What strengthens a nanobody against the DUF2171 protein of Deinobacterium chartae

The target, a DUF2171 domain-containing protein (possibly one domain of it): MDNIFSSIREHMPVLDVTETQVGTVDRLEDDRIKLTRDENQRHHWIPLEWVDRVDENVHLKLPLTEITARWQEEHAGKE

The starting binder, a nanobody of 121 residues: QVQLVETGGGSVQAGDSLTLSCAASERISSLVAVGWYRQVPGKEREPVAALNVKKGRTNYADSVEGRFTISRDNAKNTMYLRMSSLKPEDTAVYYCAAARLRGRYGPTVYWGQGTQVTVSS

Predicted complex (target, then binder):
Amino acid sequence: MDNIFSSIREHMPVLDVTETQVGTVDRLEDDRIKLTRDENQRHHWIPLEWVDRVDENVHLKLPLTEITARWQEEHAGKE
Amino acid sequence: QVQLVETGGGSVQAGDSLTLSCAASERISSLVAVGWYRQVPGKEREPVAALNVKKGRTNYADSVEGRFTISRDNAKNTMYLRMSSLKPEDTAVYYCAAARLRGRYGPTVYWGQGTQVTVSS
Repeated sequence: MDNIFSSIREHMPVLDVTETQVGTVDRLEDDRIKLTRDENQRHHWIPLEWVDRVDENVHLKLPLTEITARWQEEHAGKE
Repeated sequence: QVQLVETGGGSVQAGDSLTLSCAASERISSLVAVGWYRQVPGKEREPVAALNVKKGRTNYADSVEGRFTISRDNAKNTMYLRMSSLKPEDTAVYYCAAARLRGRYGPTVYWGQGTQVTVSS
């Protein structure tokens, strides 16, 4: 099975197209990567379609400024 | 709060060169990423060029590769987009963007107001 997503593991850095770190893998879900909580205690999700390649890191196709504009963010707190 | 102000837009002829500037209210060295985007009316804003501030790595959209160059001058707190061999298809509003890691909120992205570039055939 030649699936580049099979190498994605917990704790791997996730890098943008210029190798700027976006976050760290919490776990792989069906069609997206869940990132560990950020400093605001929120998770974010990266669709697998944004993945370019996987080595010791998960490399994304997009710059960080676009990723943060489009990624799914956990809703902060409960009202 | 990082303020970004673009200058240098205008009208030029196909084949001309033009350099856009983006002045930042804070030191470029305190940012993690900078970039340029463009938007044609009725279309989504698209990335044009990106720069990893620490490592200096760049990335360009296929449509501008070899023609556009992103750069910065840390002393002037300014980043640039040098555009050469301009085509009518490059006509758009150009935006600079920058990201900072702030301990409270993770990466925060700031945008400029945009500058119009018009390339006539």

Q: Where does the starting nanobody sit on the target?
A: It is modelled against a target loop running from V17 to T20 and a helix carrying L64, T65, E66 and T68, with W71 just beyond. The target strand V22 to T24 and the loop T36 to N40 lie close by. From the binder, CDR2 residues N52, K55, R57 and N59 face the V17 to T20 loop, and V32 in CDR1 rests on T20. Framework residues Y37 and P47 meet T65 and E66, while A97, P107 and V109 in CDR3 lie along the helix. Both chains are numbered sequentially.

Q: How are the changes judged?
A: All structures and outcomes here are computed, not measured: a structure prediction model scores the interface of each variant, and the binding changes are read from that. Each round tests a mutation on the working design, the best one so far, and a mutation is kept only if it improves on that design.

1. Q: R104 sits in CDR3 of the binder. What does R104S do, trading a long, positively charged side chain for a small polar one?
A: It is predicted to be harmless, with binding about level, and the working design stays as it was. R104 has no lasting contact with the target in the starting pose, and S104 has none either. With nothing lost or gained at this position, a flat result is unsurprising.

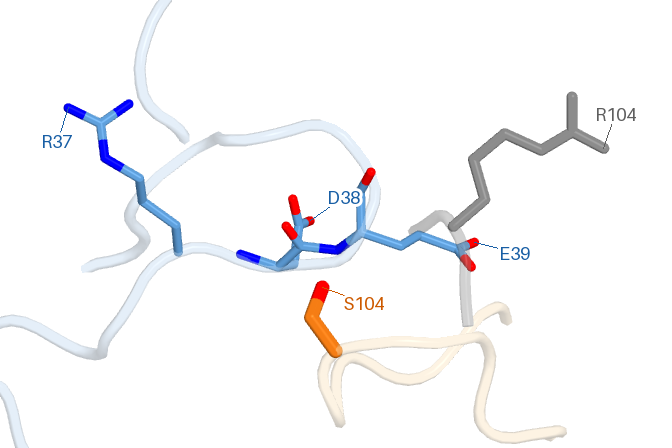
R104S near target residues R37, D38 and E39, with the old side chain in gray, the new one in orange and the target's residues in blue. These views use one predicted model apiece and draw its polar contacts as dashes; some don't hold up in repeat predictions, and the text doesn't count them.

2. Q: A33 lies in CDR1. What follows from A33R, which puts a long, charged side chain where a very small one was?
A: Predicted binding is far weaker, and the mutation is dropped. A33 only grazes the target's T20, while with R33 the model no longer settles on a pose it trusts, so no new contacts can be read. Arginine's size and charge are probably too much for this spot.

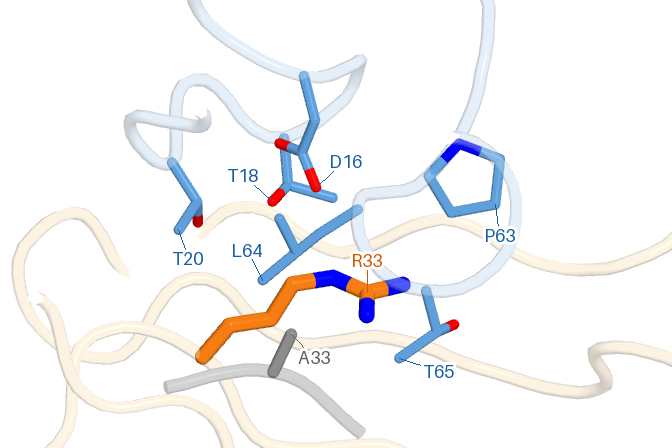
A33R, drawn with target residues D16, T18, T20, P63, L64 and T65.

3. Q: G103 is in CDR3, next to R104. What does G103H change, giving a bare glycine an aromatic, polar ring?
A: Very little: the variant scores about the same as the working design, which is kept. G103 makes no steady contact with the target, and H103 manages only a glancing touch on the target's E39. So slight a contact probably adds little.

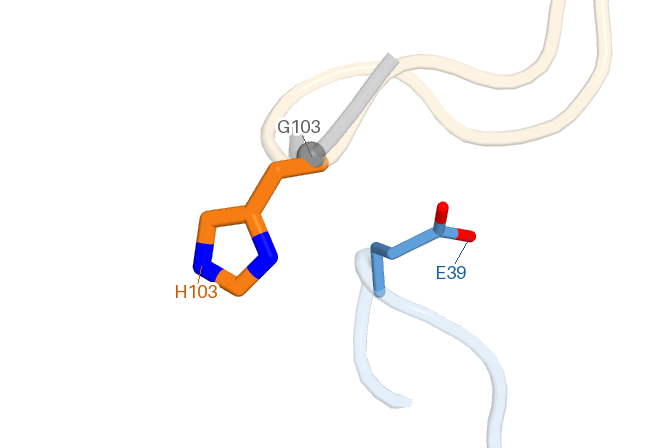
G103H beside target residue E39.

4. Q: Back in CDR1, how does A33D fare, with a short, negatively charged side chain in place of the methyl group?
A: It is neutral by the score, and A33 stays in the working design. The contacts do change. D33 hydrogen-bonds to T20 and to the backbone of L64 and lies against both residues, where A33 merely brushed T20. It also comes close to the target's D16, which carries the same negative charge. In CDR2, K55 gains a hydrogen bond to the backbone of E19 while N52 loses one there. The new bonds may be offset by the repulsion from D16.

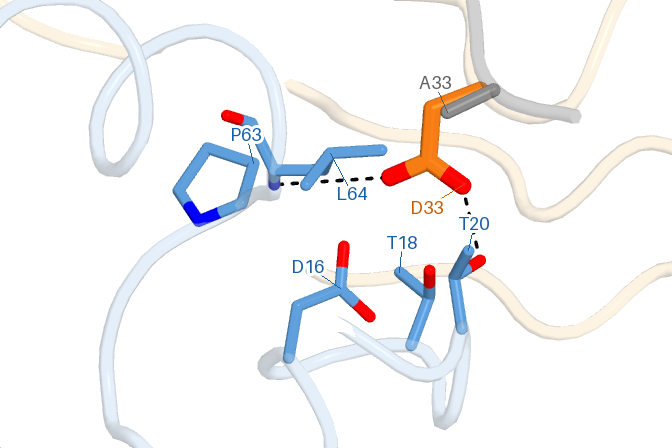
A33D with target residues D16, T18, T20, P63 and L64.

5. Q: G106 is in CDR3, just before P107. What does G106R bring, adding a long, positive side chain where there was none?
A: Predicted binding is stronger, by a plain margin, and R106 joins the working design. G106 has no steady contact with the target, whereas R106 lies against D38 and forms a salt bridge with E73. Positive charge beside acidic target residues is a likely reason for the gain.

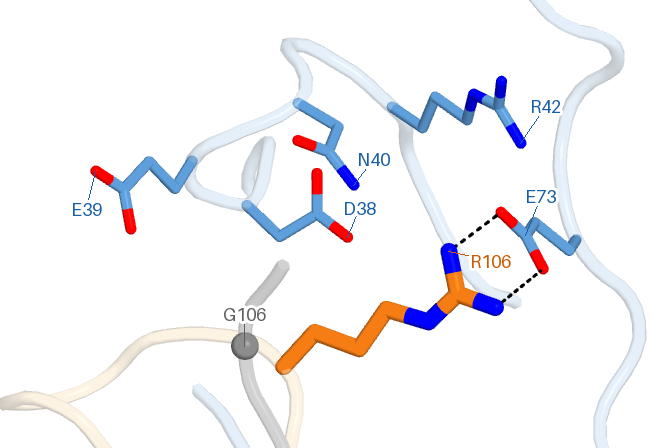
G106R among target residues D38, E39, N40, R42 and E73.

6. Q: A50 sits in CDR2. What happens with A50S, which adds a single hydroxyl group?
A: The variant is inferior by the score, plainly so, and A50 is retained. A50 lightly touches the target's T18 and P63. S50 touches the same two, just as lightly, along with V17. These contacts do not explain the loss.

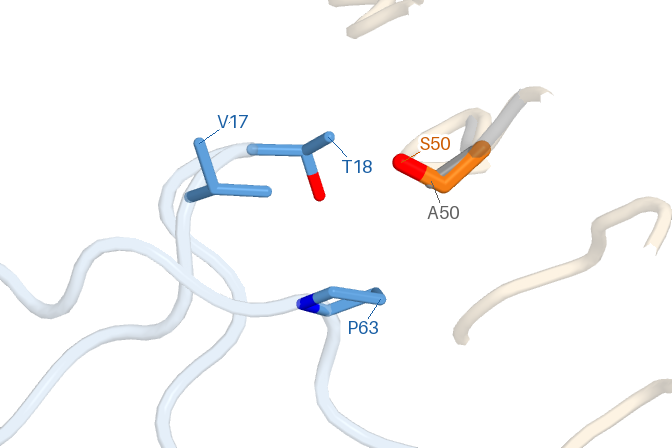
A50S with target residues V17, T18 and P63.

7. Q: A99 is in CDR3, on the side facing the target's helix. How does A99Y turn out, with a large aromatic ring replacing a methyl group?
A: It is predicted to be very harmful, and the working design keeps A99. The alanine makes only slight contact with L64 and T65. With Y99 the model finds no pose it can stand behind, so the new side chain's contacts are unknown. A ring this large may simply be too big for the space.

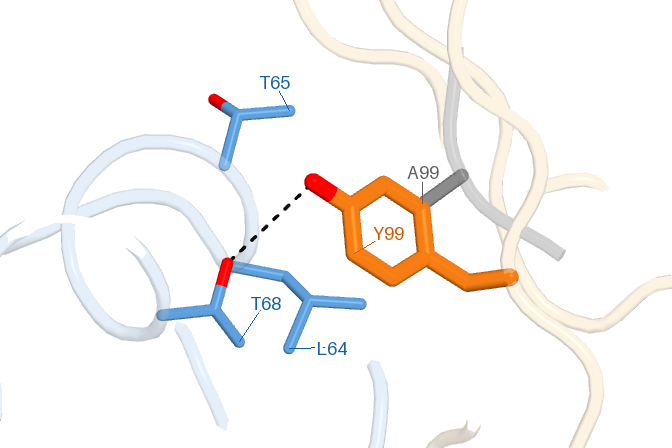
A99Y with target residues L64, T65 and T68.

8. Q: N52 is a CDR2 residue facing the target's loop. What does N52K do, swapping a mid-sized polar side chain for a longer, positive one?
A: Predicted binding drops sharply, and N52 remains. The asparagine hydrogen-bonds to T20 and to the backbone of T18 and E19, and also rests on T18. With K52 no reliable pose emerges, so it cannot be said which of those contacts survive. Lysine's extra length is a plausible cause.

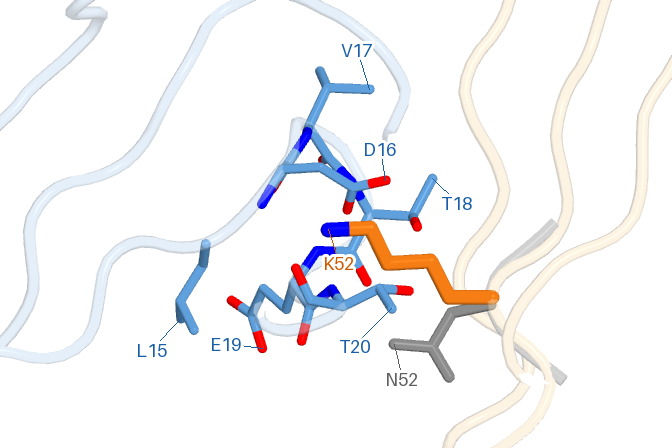
N52K laid onto the earlier design's pose, with target residues L15, D16, V17, T18, E19 and T20.

9. Q: R57, also in CDR2, is positively charged. What does R57K do, keeping the charge but changing its shape?
A: It makes no real difference to predicted binding, and R57 stays. The arginine lies on T18 and E19 and forms a salt bridge with E19, and K57 does all of this too. Elsewhere, R106 comes to rest on the target's W71. Since the charge is the same and the contacts at this position are kept, an even result fits.

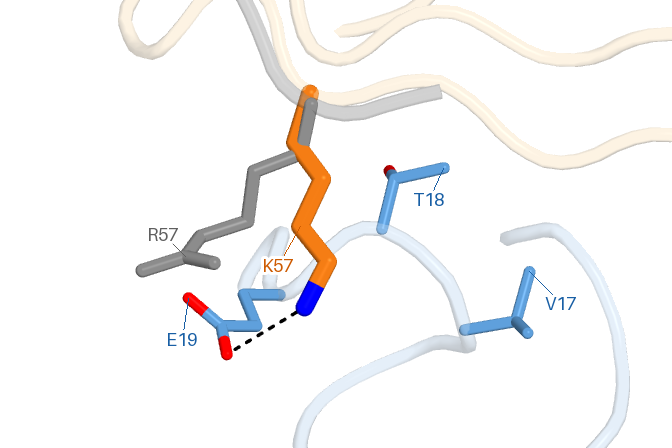
R57K with target residues V17, T18 and E19.

10. Q: What if the same residue is cut back to a methyl group, as in R57A?
A: This one is predicted to be harmful, to a plain but not drastic degree, so it is not carried forward. R57's salt bridge with E19 and its packing there both disappear, leaving A57 resting on T18 alone. Alanine is short and has no polar group to offer in exchange, which probably accounts for the loss.

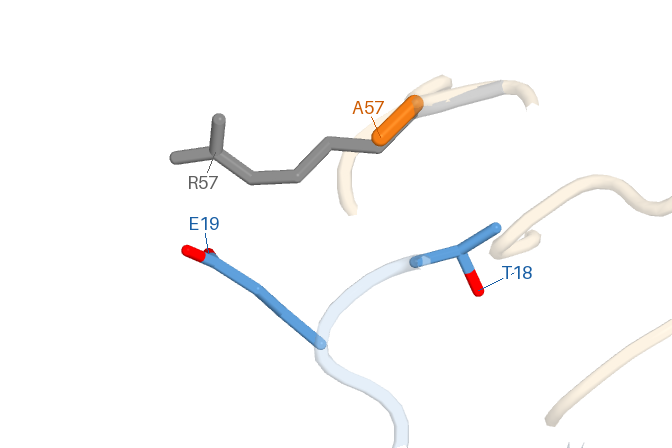
R57A with target residues T18 and E19.

11. Q: Position 33 in CDR1 comes up again. What does A33V do, making the side chain slightly larger while keeping it greasy?
A: The variant is superior by the score, by a plain margin, and V33 enters the working design beside R106. Where A33 barely met T20, V33 lies against both T20 and L64. Other contacts shift as well: A50 now rests on P63, A99 on L64, and the backbones of R104 and the target's E39 hydrogen-bond. On the debit side, N52 loses its bond to the backbone of E19, and K55 its salt bridge with E19. The modest extra greasy surface facing L64 probably helps.

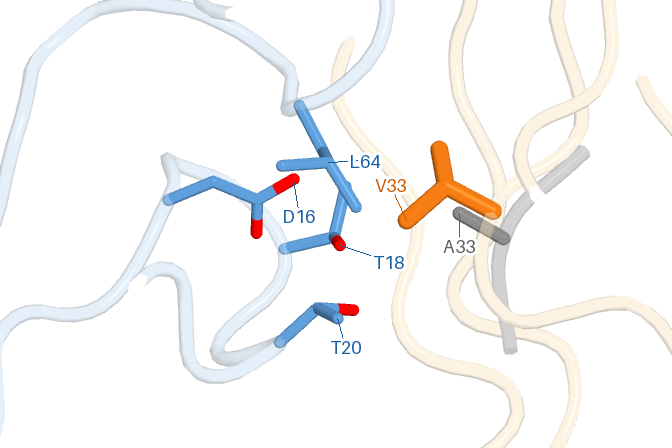
A33V with target residues D16, T18, T20 and L64.

12. Q: What does R57D do in CDR2, reversing the charge from positive to negative?
A: Predicted binding is much weaker, and the working design keeps R57. The arginine's packing on T18 and E19 and its salt bridge with E19 are gone, and D57 only skims those two residues. Aspartate and E19 are both negative, so repulsion is the likely reason.

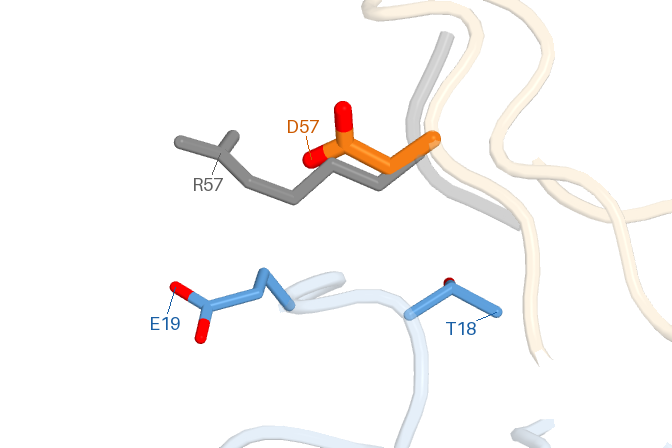
R57D with target residues T18 and E19.

13. Q: P107 is a CDR3 residue resting on the target's helix. What does P107F do, replacing a compact ring with a larger aromatic one?
A: Predicted binding is far stronger, and F107 joins V33 and R106 in the working design. P107 lies on L64, T68 and W71. F107 keeps L64 and T68, gives up W71 and adds V22 from the neighboring strand. A broad greasy ring set against L64 and V22 is a likely source of the gain.

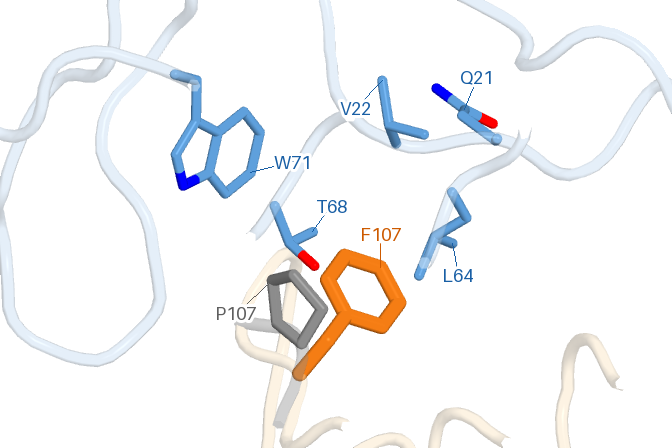
P107F with target residues Q21, V22, L64, T68 and W71.

14. Q: Does R57K behave differently now that the working design has changed?
A: No, it is again harmless by prediction, and R57 is kept. In the current pose R57 rests on T18 and E19 and pairs with E19, but it also sits near the target's R53, which is positive too. K57 keeps the packing on T18 and E19, though the salt bridge is no longer seen. The packing that remains may be enough to hold the score level.

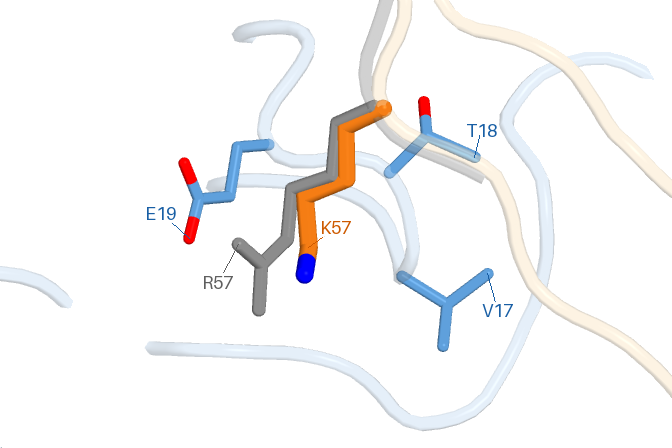
R57K in the newer working design, with target residues V17, T18 and E19.

15. Q: And R57S, which gives up the charge for a small hydroxyl group?
A: Predicted binding stays about where it was, so there is no reason to replace R57. The salt bridge with E19 and the packing on T18 and E19 go, and S57 hydrogen-bonds to the backbone of T18 instead. That new bond may make up for what is lost. R57A, which has no such bond, did worse, but it was tried in an earlier working design, so the comparison is loose.

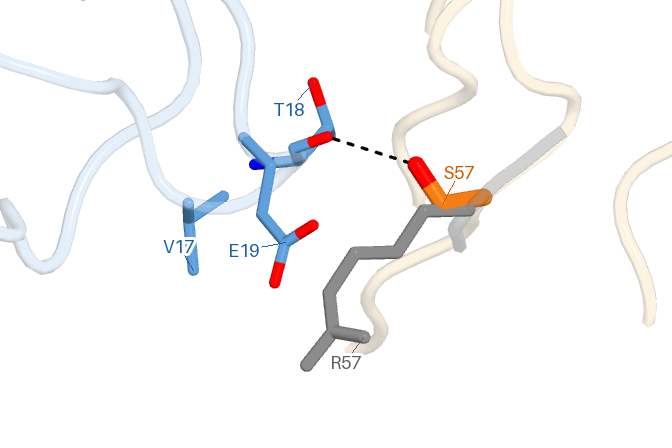
R57S with target residues V17, T18 and E19.

16. Q: What does N52G do in CDR2, removing the side chain altogether?
A: The score hardly moves, and the working design still carries N52. The asparagine hydrogen-bonds to T20 and to the backbone of T18, and rests on T18. G52 has only faint contact with those two, and in CDR3 Y105 no longer lies on V22. Given all that is lost, the contacts do not explain why the result is so even.

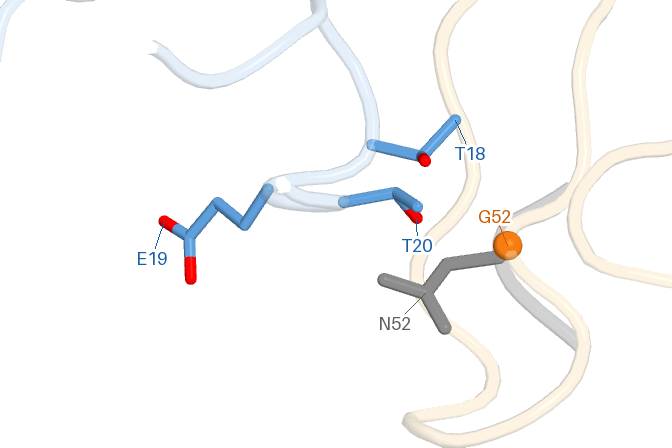
N52G with target residues T18, E19 and T20.

17. Q: Does N52A, which leaves a methyl group at the same position, fare any differently?
A: It too is predicted to be harmless, and N52 is retained. Both of the asparagine's hydrogen bonds vanish, and A52 just brushes T18 and T20. Together with N52G, this suggests that those bonds add little to the score in this design.

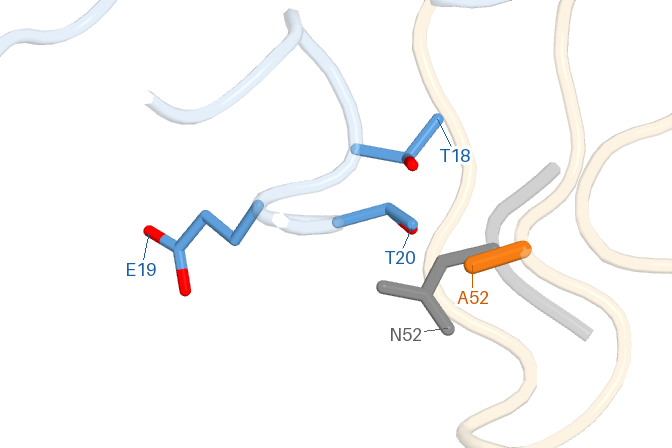
N52A with target residues T18, E19 and T20.

18. Q: R106 in CDR3 is now part of the working design. What does R106S do, shortening it and removing its charge?
A: Predicted binding is about equal, and R106 stays. The arginine lies across D38, E39 and N40, while S106 reaches only E39. R104 also loses a hydrogen bond from its backbone to E39. The contacts shrink without a matching fall in the score, so the arginine may matter less here than it did when it was added.

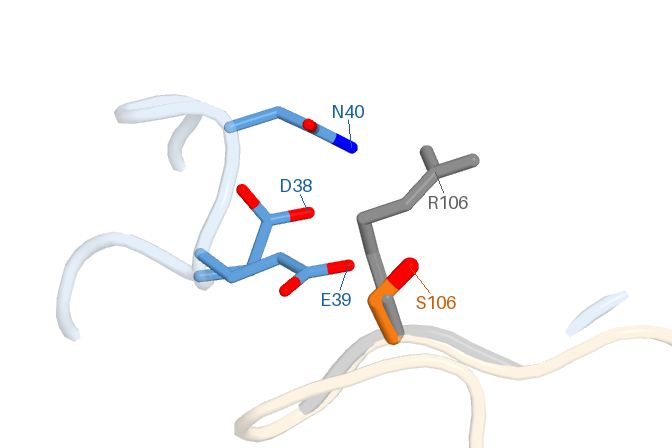
R106S with target residues D38, E39 and N40.

19. Q: R102 is another CDR3 arginine. What does R102Q do, replacing its charge with a neutral polar group?
A: It is neutral by prediction, and the working design is unchanged. Neither R102 nor Q102 holds a steady contact with the target, so a level score is what one would expect.

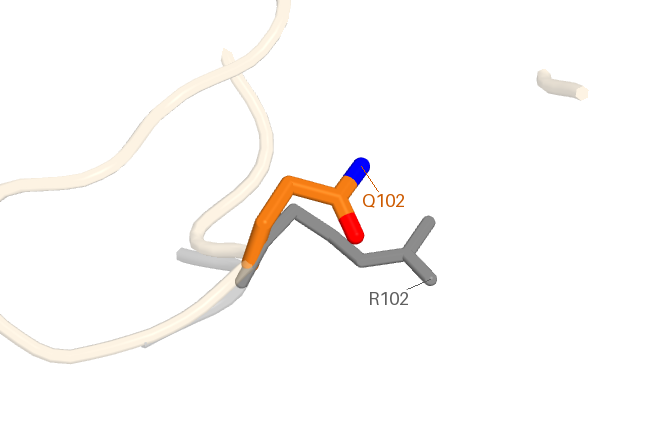
R102Q, with no target residue close enough to be drawn.

Q: Which design comes out best?
A: It is the starting nanobody with A33V + G106R + P107F, and its predicted binding is far stronger than the start's. The best design: QVQLVETGGGSVQAGDSLTLSCAASERISSLVVVGWYRQVPGKEREPVAALNVKKGRTNYADSVEGRFTISRDNAKNTMYLRMSSLKPEDTAVYYCAAARLRGRYRFTVYWGQGTQVTVSS

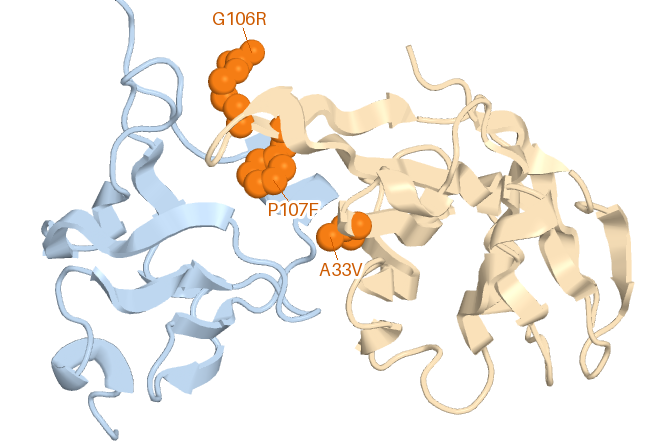
The whole final complex, with the target in pale blue, the binder in pale orange and the side chains that differ from the start as orange spheres.

Q: What does this target want from a binder?
A: The predictions favor greasy side chains of the right size against the target's L64 and its surroundings. At position 107, a broad aromatic ring reaching L64, T68 and V22 gives the largest gain. At position 33, a small greasy residue such as valine suits T20 and L64; aspartate is merely tolerated there, and arginine is best avoided. Positions 50 and 99 do best left as alanine, since even a serine at 50 costs something and a tyrosine at 99 costs a great deal.

Facing E19, position 57 favors a positive charge, lysine serving as well as arginine. Serine also holds level in the later design, alanine is weaker in an earlier one, and a negative charge is the thing to avoid. Position 52 accepts asparagine, glycine or alanine, but not the longer lysine. At 106, an arginine near the acidic D38 and E39 helps when first added, yet serine does as well later, so its lasting value is uncertain. Positions 102, 103 and 104 appear forgiving of the single changes tried, and offer little to gain from them.

The final model also shows Y37 bonded to T65 and the backbone of E66, and Y105 bonded to Q21 and T24. Neither residue was varied, so keeping them is a cautious choice, not a tested one.